The target is a gamma-glutamylcyclotransferase AIG2-like domain-containing protein from Actinomycetota.

Target sequence: MTRLAVFAYGSLASMASAERTLERPVPNAGLARLTGWRRRWSQARDNLRSEKTFARADDGTVPPHCLGLNIERSADPGPNGVLIEIAEDELDRLGVREMRYDRIDVTAEIATEGRLEFDRVFTFTAKSRNHAETPPPGAVILASYTRAVEAAFEALGPGELDLFRETTDPRPVDVVEGVLVRDQIPVGNPRDW

Starting nanobody, numbered sequentially along the chain: QVQLQESGGGSVQAGGSLRLSCVASGSGVRIITADWYRQAPGKQRELVAGIDDDGDTNYGDFVKGRFTISRDNAKNTVYLQMDSLKPEDTAVYYCAAIVEVRPGVLLLYWGHGTQVTVSS

Predicted complex (target, then binder):
Amino acid sequence: MTRLAVFAYGSLASMASAERTLERPVPNAGLARLTGWRRRWSQARDNLRSEKTFARADDGTVPPHCLGLNIERSADPGPNGVLIEIAEDELDRLGVREMRYDRIDVTAEIATEGRLEFDRVFTFTAKSRNHAETPPPGAVILASYTRAVEAAFEALGPGELDLFRETTDPRPVDVVEGVLVRDQIPVGNPRDW
Amino acid sequence: QVQLQESGGGSVQAGGSLRLSCVASGSGVRIITADWYRQAPGKQRELVAGIDDDGDTNYGDFVKGRFTISRDNAKNTVYLQMDSLKPEDTAVYYCAAIVEVRPGVLLLYWGHGTQVTVSS
Repeated sequence: MTRLAVFAYGSLASMASAERTLERPVPNAGLARLTGWRRRWSQARDNLRSEKTFARADDGTVPPHCLGLNIERSADPGPNGVLIEIAEDELDRLGVREMRYDRIDVTAEIATEGRLEFDRVFTFTAKSRNHAETPPPGAVILASYTRAVEAAFEALGPGELDLFRETTDPRPVDVVEGVLVRDQIPVGNPRDW
Repeated sequence: QVQLQESGGGSVQAGGSLRLSCVASGSGVRIITADWYRQAPGKQRELVAGIDDDGDTNYGDFVKGRFTISRDNAKNTVYLQMDSLKPEDTAVYYCAAIVEVRPGVLLLYWGHGTQVTVSS
């Protein structure tokens, strides 16, 4: 039986969030590092034309883009994350949640403290149309997204939040409180970011 | 200030047609995206149709080709052409739009709604 995992490096590193997407309990299947990659704020979601729109809570204005986390090839130390064991038929459900990313095989690039127990490990890197080398004008980061990600890494154990912060590029734009004001979200996607 | 005003609602027999309009008022404003929603008594509000500034459209599953959303940028107006109307289409129809009110400043507005009644 082939054992498959996903390396979660952003909001999917929340076991509770993964459980909502997969509709089953999702145990932590091991801490890991992704060698040869770096974590950046380079996934750009079009906040005007996609399935959901957030307005700034403070003044009601609508940012044109919201940034999310991404990974990119690099010689740097590599981001931390968590392994989530998945069934082959669950890959499509994760694909709905990660609709702005391509799934890639990173099995050879996963570092764990012990022997890797999975035959294949996948992760997600932004599609070219959702990748922004530099932030688009007016882009923001939603505070709910940042809180969810940092809470996820804090829950992974001692030192994991510090390592997340150390292995993630600086935020290139303001972090703002948002309110969901237009909602066409597909089943399985988060509503808070 | 900017307002969205719906018009074109009313009563029609099943199989008939109506055309709804939504006009954005205000000096120097531009509609970026617009949606039509509907809400029948006791039901949740649901998406009918959406259109963006490139003219790309999307529709709720129940539409099944009967409705067409369009826009006239010179008039700051969005339309919903409703054909082959059914009694199940009876609802209050709302316009919602993201409007550029000044360069780089975007806000979301809702109209007050217009009643559509389809009788058998």

All structures described here are computed, and every effect on binding is a prediction from the modelled interface rather than a measurement.

The first variant carries D35T in the nanobody's CDR1, where Asp35 lies against the target's Arg182 and forms a salt bridge with it. The replacement is expected to reduce affinity. Thr35 only grazes Arg182 and Gln184 of the target, and a new contact between the binder's Thr33 and the target's Arg49 does not compensate. A neutral hydroxyl is probably a poor substitute for a carboxylate beside the positively charged arginine. The starting design remains the incumbent, the best design so far.

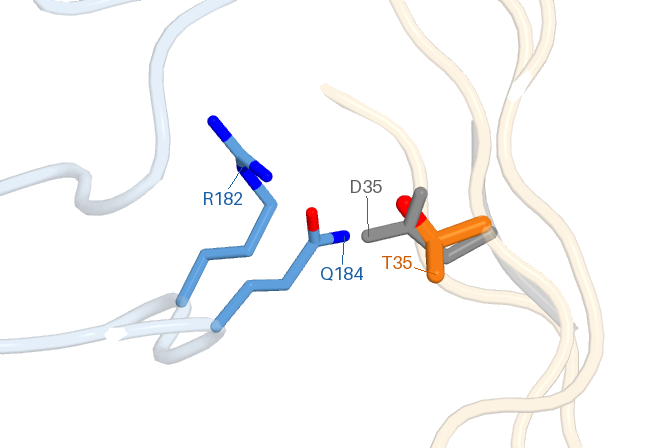
The D35T replacement beside Arg182 and Gln184, with the old side chain in gray, the new one in orange and target residues in blue. Each close-up shows one of several predicted models, with close polar atoms joined by dashes; the text follows the consensus of the predictions, so the two can differ.

In CDR2, D53S replaces an aspartate that forms a salt bridge with the target's Arg49. Predicted affinity is essentially unchanged, and the incumbent stays. Ser53 has no persistent contact with the target, and the hydrogen bond from the binder's Asn58 to the target's Gln184 also disappears. Both interactions seem dispensable here, perhaps in part because the neighboring Asp54 also pairs with Arg49.

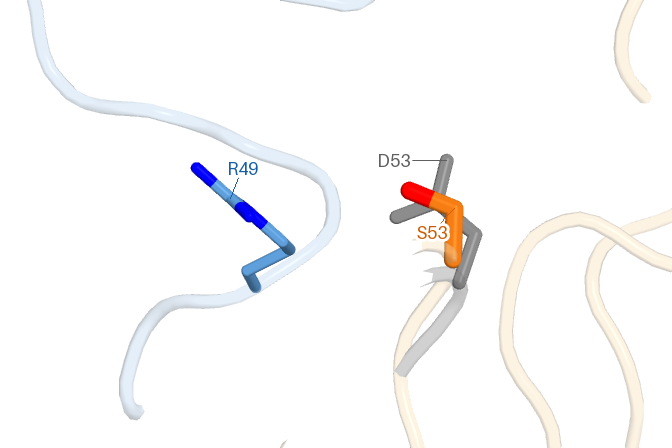
The D53S replacement and the target's Arg49.

D53Q exchanges the same Arg49-facing aspartate for a longer, neutral amide. Again, no appreciable change in affinity is expected, and the replacement is not kept. Gln53 finds no stable partner, while the target's Gln184 now hydrogen bonds to the binder's Tyr37 in place of Asn58. With serine and glutamine both tolerated, the charge at position 53 appears to contribute little.

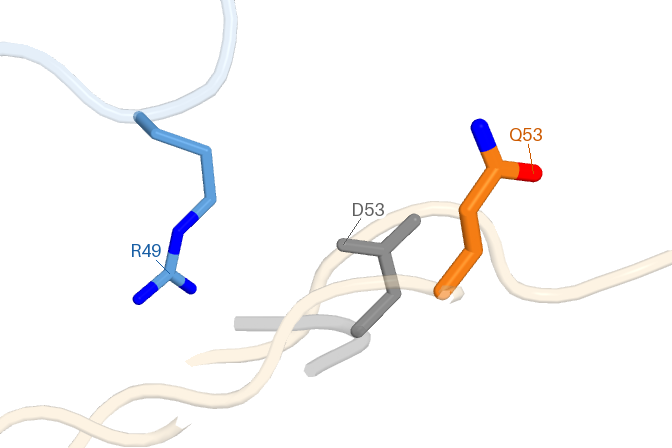
The D53Q replacement and the target's Arg49.

The next variant, L108D, alters a CDR3 leucine that rests on Val181, in a strand of the target. A reduction in affinity is expected, so the starting design stands. Asp108 still touches Val181, but the binder loses the Asp53 salt bridge to Arg49, the Asn58 hydrogen bond to Gln184 and the contact of Leu107 with Gly60. Holding a carboxylate against a valine probably costs hydration with little in return, even with the target's Arg182 nearby.

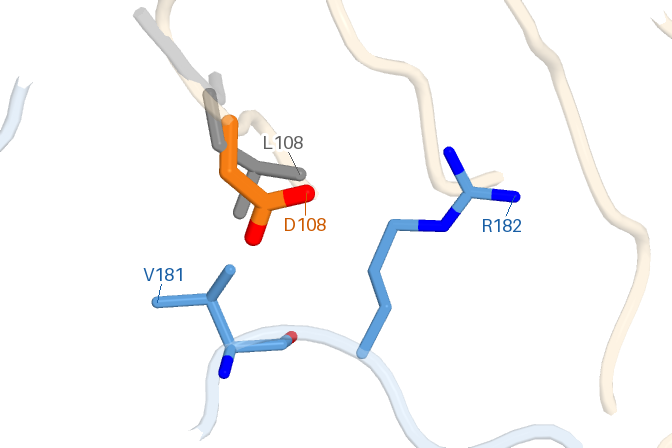
The L108D replacement with Val181 and Arg182 of the target.

D35G removes the side chain of the CDR1 aspartate that pairs with the target's Arg182. This is expected to reduce affinity sharply, and the variant is set aside. The complex can no longer be modelled with confidence, so no new contacts can be described. Glycine offers the arginine neither charge nor side-chain surface, and its flexibility may also loosen the binder's local structure.

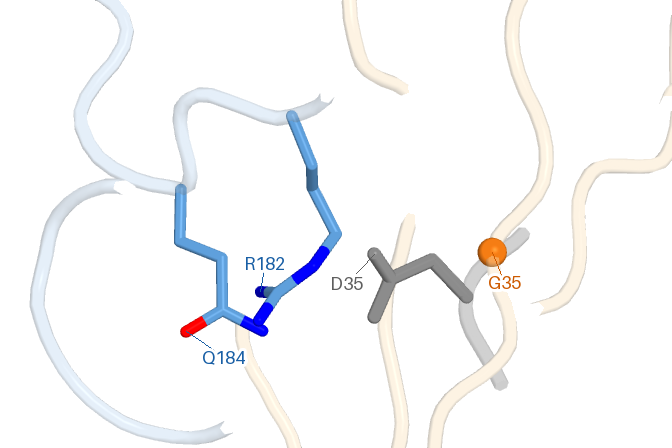
The D35G replacement with Arg182 and Gln184 of the target.

In CDR3, I98M replaces an isoleucine seated against the target's Leu48 and Thr53. The expected result is a large reduction in affinity, and Ile98 is retained. Met98 keeps both partners and also reaches the target's Val62, while the Asn58 hydrogen bond to Gln184 is lost. These contacts do not explain so large a drop, since that bond also vanished in the Asp53 variants with little effect. The compact, branched isoleucine may simply fit better than a long, flexible methionine.

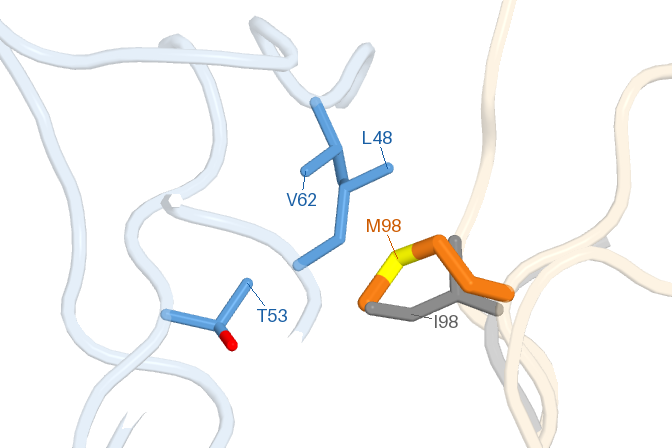
The I98M replacement among Leu48, Thr53 and Val62 of the target.

L107Q places an amide where a CDR3 leucine covers Gly60 and Thr61, in a loop of the target. Affinity is expected to fall, and the incumbent is unchanged. Gln107 retains Thr61 but leaves Gly60. Elsewhere, the binder's Asp52 gains a salt bridge to Arg49 and Leu108 reaches Arg182, while Asn58 loses its bond to Gln184. A flexible polar chain probably covers this stretch of loop less effectively than leucine.

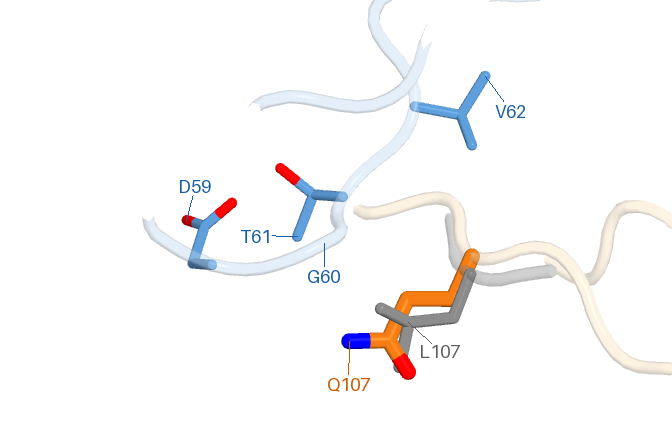
The L107Q replacement beside target residues Asp59, Gly60, Thr61 and Val62.

With L107S, the same leucine over the target's Gly60 and Thr61 becomes a small serine. This too is expected to reduce affinity and is not adopted. Ser107 makes only glancing contact with Gly60, Thr61 and Val62. Together with the glutamine result, this suggests that the position needs a side chain broad enough to lie across the loop.

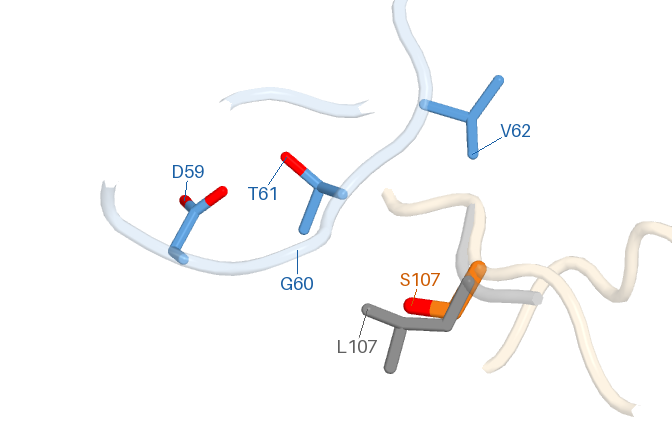
The L107S replacement beside target residues Asp59, Gly60, Thr61 and Val62.

D35E lengthens the acidic side chain that meets the target's Arg182 by one methylene group. The replacement is expected to enhance affinity, and this variant becomes the incumbent. Glu35 preserves both the close contact and the salt bridge with Arg182. In addition, the binder's Asp52 forms a salt bridge with Arg49, and Leu108 comes against Arg182. The threonine and glycine results suggest that the charge matters, and the longer reach may let it pair with the arginine while the surrounding interface settles more comfortably.

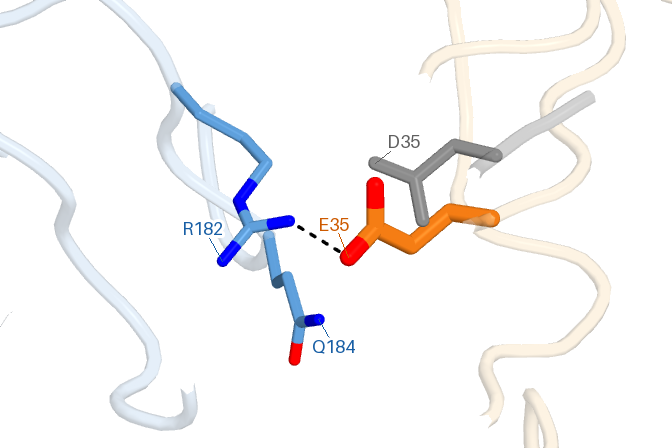
The D35E replacement with Arg182 and Gln184 of the target.

On the Glu35 background, D53E/V105G alters both the CDR2 aspartate paired with the target's Arg49 and a CDR3 valine that just brushes the target's Thr61. Together they are expected to reduce affinity substantially, and neither is carried forward. Glu53 and Gly105 both lack lasting contact with the target, and Leu108 loses Arg182. The earlier tolerance at position 53 casts suspicion on the glycine, which could make CDR3 more mobile, but this variant cannot separate the two effects.

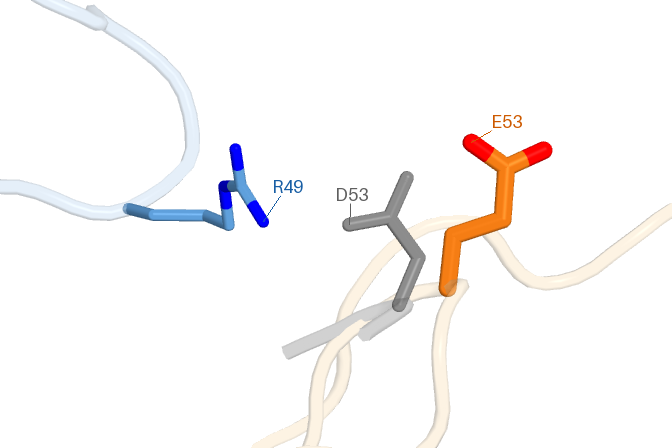
The D53E replacement from the D53E/V105G variant, with the target's Arg49.

D54P introduces proline into CDR2 in place of another aspartate that forms a salt bridge with the target's Arg49. Reduced affinity is expected, so the incumbent holds. Pro54 makes no sustained contact, and the Asp53 salt bridge goes as well. The binder's framework residue Leu47 also parts from Gln184, and Leu108 from Arg182. The cause may be the lost charge, a distortion of the loop by proline's constrained backbone, or both.

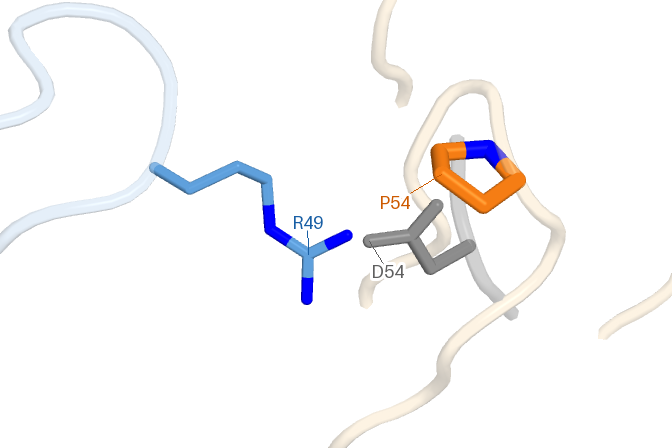
The D54P replacement and the target's Arg49.

L108Y substitutes an aromatic ring for the CDR3 leucine that, in the incumbent, lies against the target's Arg182. An enhancement of affinity is expected, and Tyr108 joins Glu35 in the new incumbent. The tyrosine spans both Val181 and Arg182. Elsewhere, the binder's Glu35 gains a hydrogen bond to Gln184, Ile32 meets Leu48 and Ile98 meets Thr53, while the Thr33 contact with Leu48 and the Asp52 salt bridge to Arg49 are lost. A broad ring probably suits the nonpolar surface of the valine and the extended arginine side chain, consistent with the poor result for aspartate here.

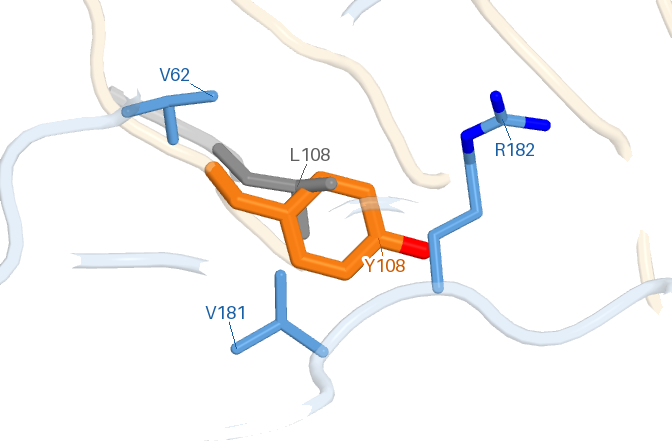
The L108Y replacement with Val62, Val181 and Arg182 of the target.

L106Y/L107F replaces two adjacent CDR3 leucines. Leu106 sits against the target's Leu48, Val62 and Pro64 and forms a backbone-to-backbone hydrogen bond with Val62, while Leu107 covers Gly60 and Thr61. The pair is expected to enhance affinity, and both replacements enter the incumbent. Tyr106 and Phe107 keep the same partners, and the backbone bond survives. The binder's Ile32 gains contact with Arg49, although its Arg30 now approaches that same positive charge, a potentially repulsive arrangement. The larger rings may cover the same surfaces more fully, but the gain cannot be assigned to either one.

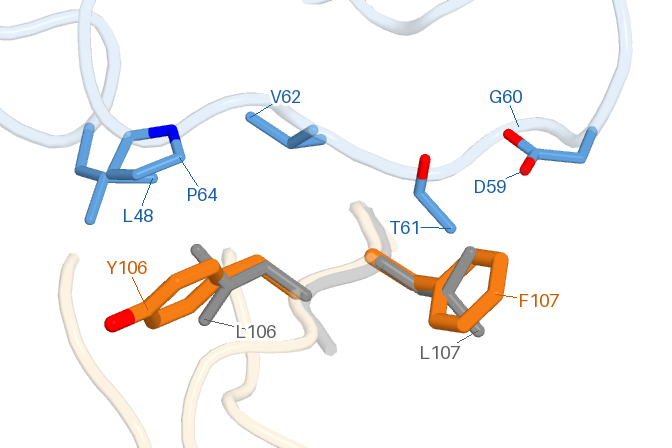
The L106Y/L107F replacements with Leu48, Asp59, Gly60, Thr61, Val62 and Pro64 of the target.

F107H exchanges the phenyl ring over the target's Gly60 and Thr61 for a smaller, polar imidazole. Affinity is expected to stay about the same, and Phe107 is kept. His107 remains against Thr61 and forms a hydrogen bond with the backbone of Gly60, which may offset the loss of nonpolar surface. Given the glutamine and serine results, polarity seems acceptable here when it comes with a flat ring.

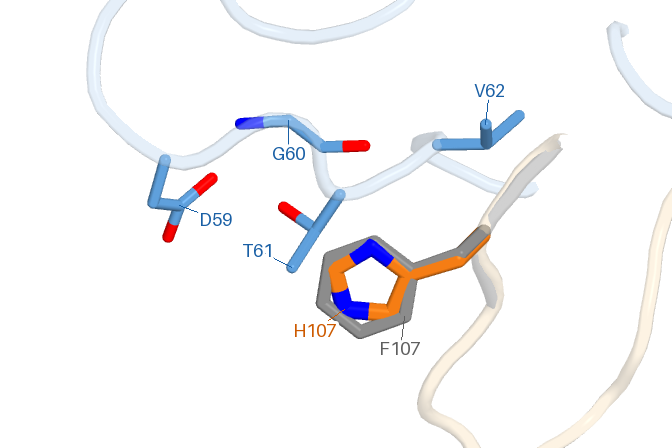
The F107H replacement beside target residues Asp59, Gly60, Thr61 and Val62.

Y108F removes the hydroxyl from the tyrosine that spans the target's Val181 and Arg182. The predicted effect on affinity is negligible, leaving the incumbent in place. Phe108 touches both residues just as tyrosine does, which suggests that the ring, rather than the hydroxyl, provides the advantage over leucine.

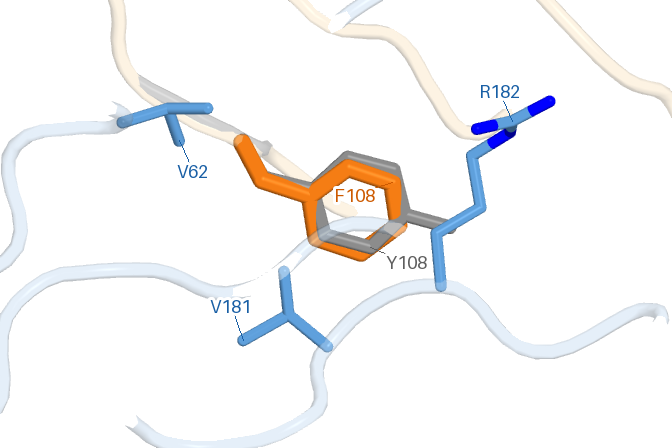
The Y108F replacement with Val62, Val181 and Arg182 of the target.

The best design overall carries D35E/L106Y/L107F/L108Y. Its interface is modelled with confidence, and it is expected to have much higher affinity than the starting nanobody.

Final sequence: QVQLQESGGGSVQAGGSLRLSCVASGSGVRIITAEWYRQAPGKQRELVAGIDDDGDTNYGDFVKGRFTISRDNAKNTVYLQMDSLKPEDTAVYYCAAIVEVRPGVYFYYWGHGTQVTVSS

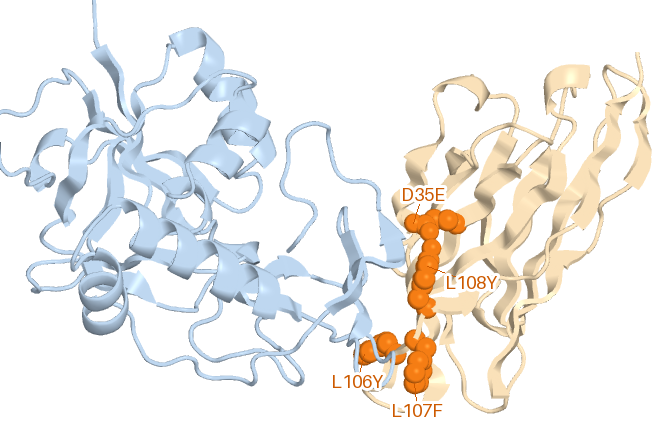
The final complex, with the target in pale blue, the binder in pale orange and the side chains that differ from the start as orange spheres.

Against this target, the predictions favor an acidic anchor combined with a largely hydrophobic, aromatic CDR3. Binder position 35 needs a carboxylate for the target's Arg182, preferably glutamate, which in the final model also bonds to Gln184. Position 108 prefers tyrosine or phenylalanine across Val181 and Arg182. Tyr106, supported only in combination with Phe107, covers Leu48, Val62 and Pro64 and keeps the backbone bond to Val62. Position 107 accepts phenylalanine or histidine over Gly60 and Thr61, and isoleucine is favored over methionine at position 98, against Leu48 and Thr53.

Near the target's Arg49, the binder's Asp53 appears replaceable by serine or glutamine, whereas Asp54 is better left in place than changed to proline. The predictions also argue against threonine or glycine at position 35, methionine at 98, glutamine or serine at 107, aspartate at 108, and the combination D53E/V105G.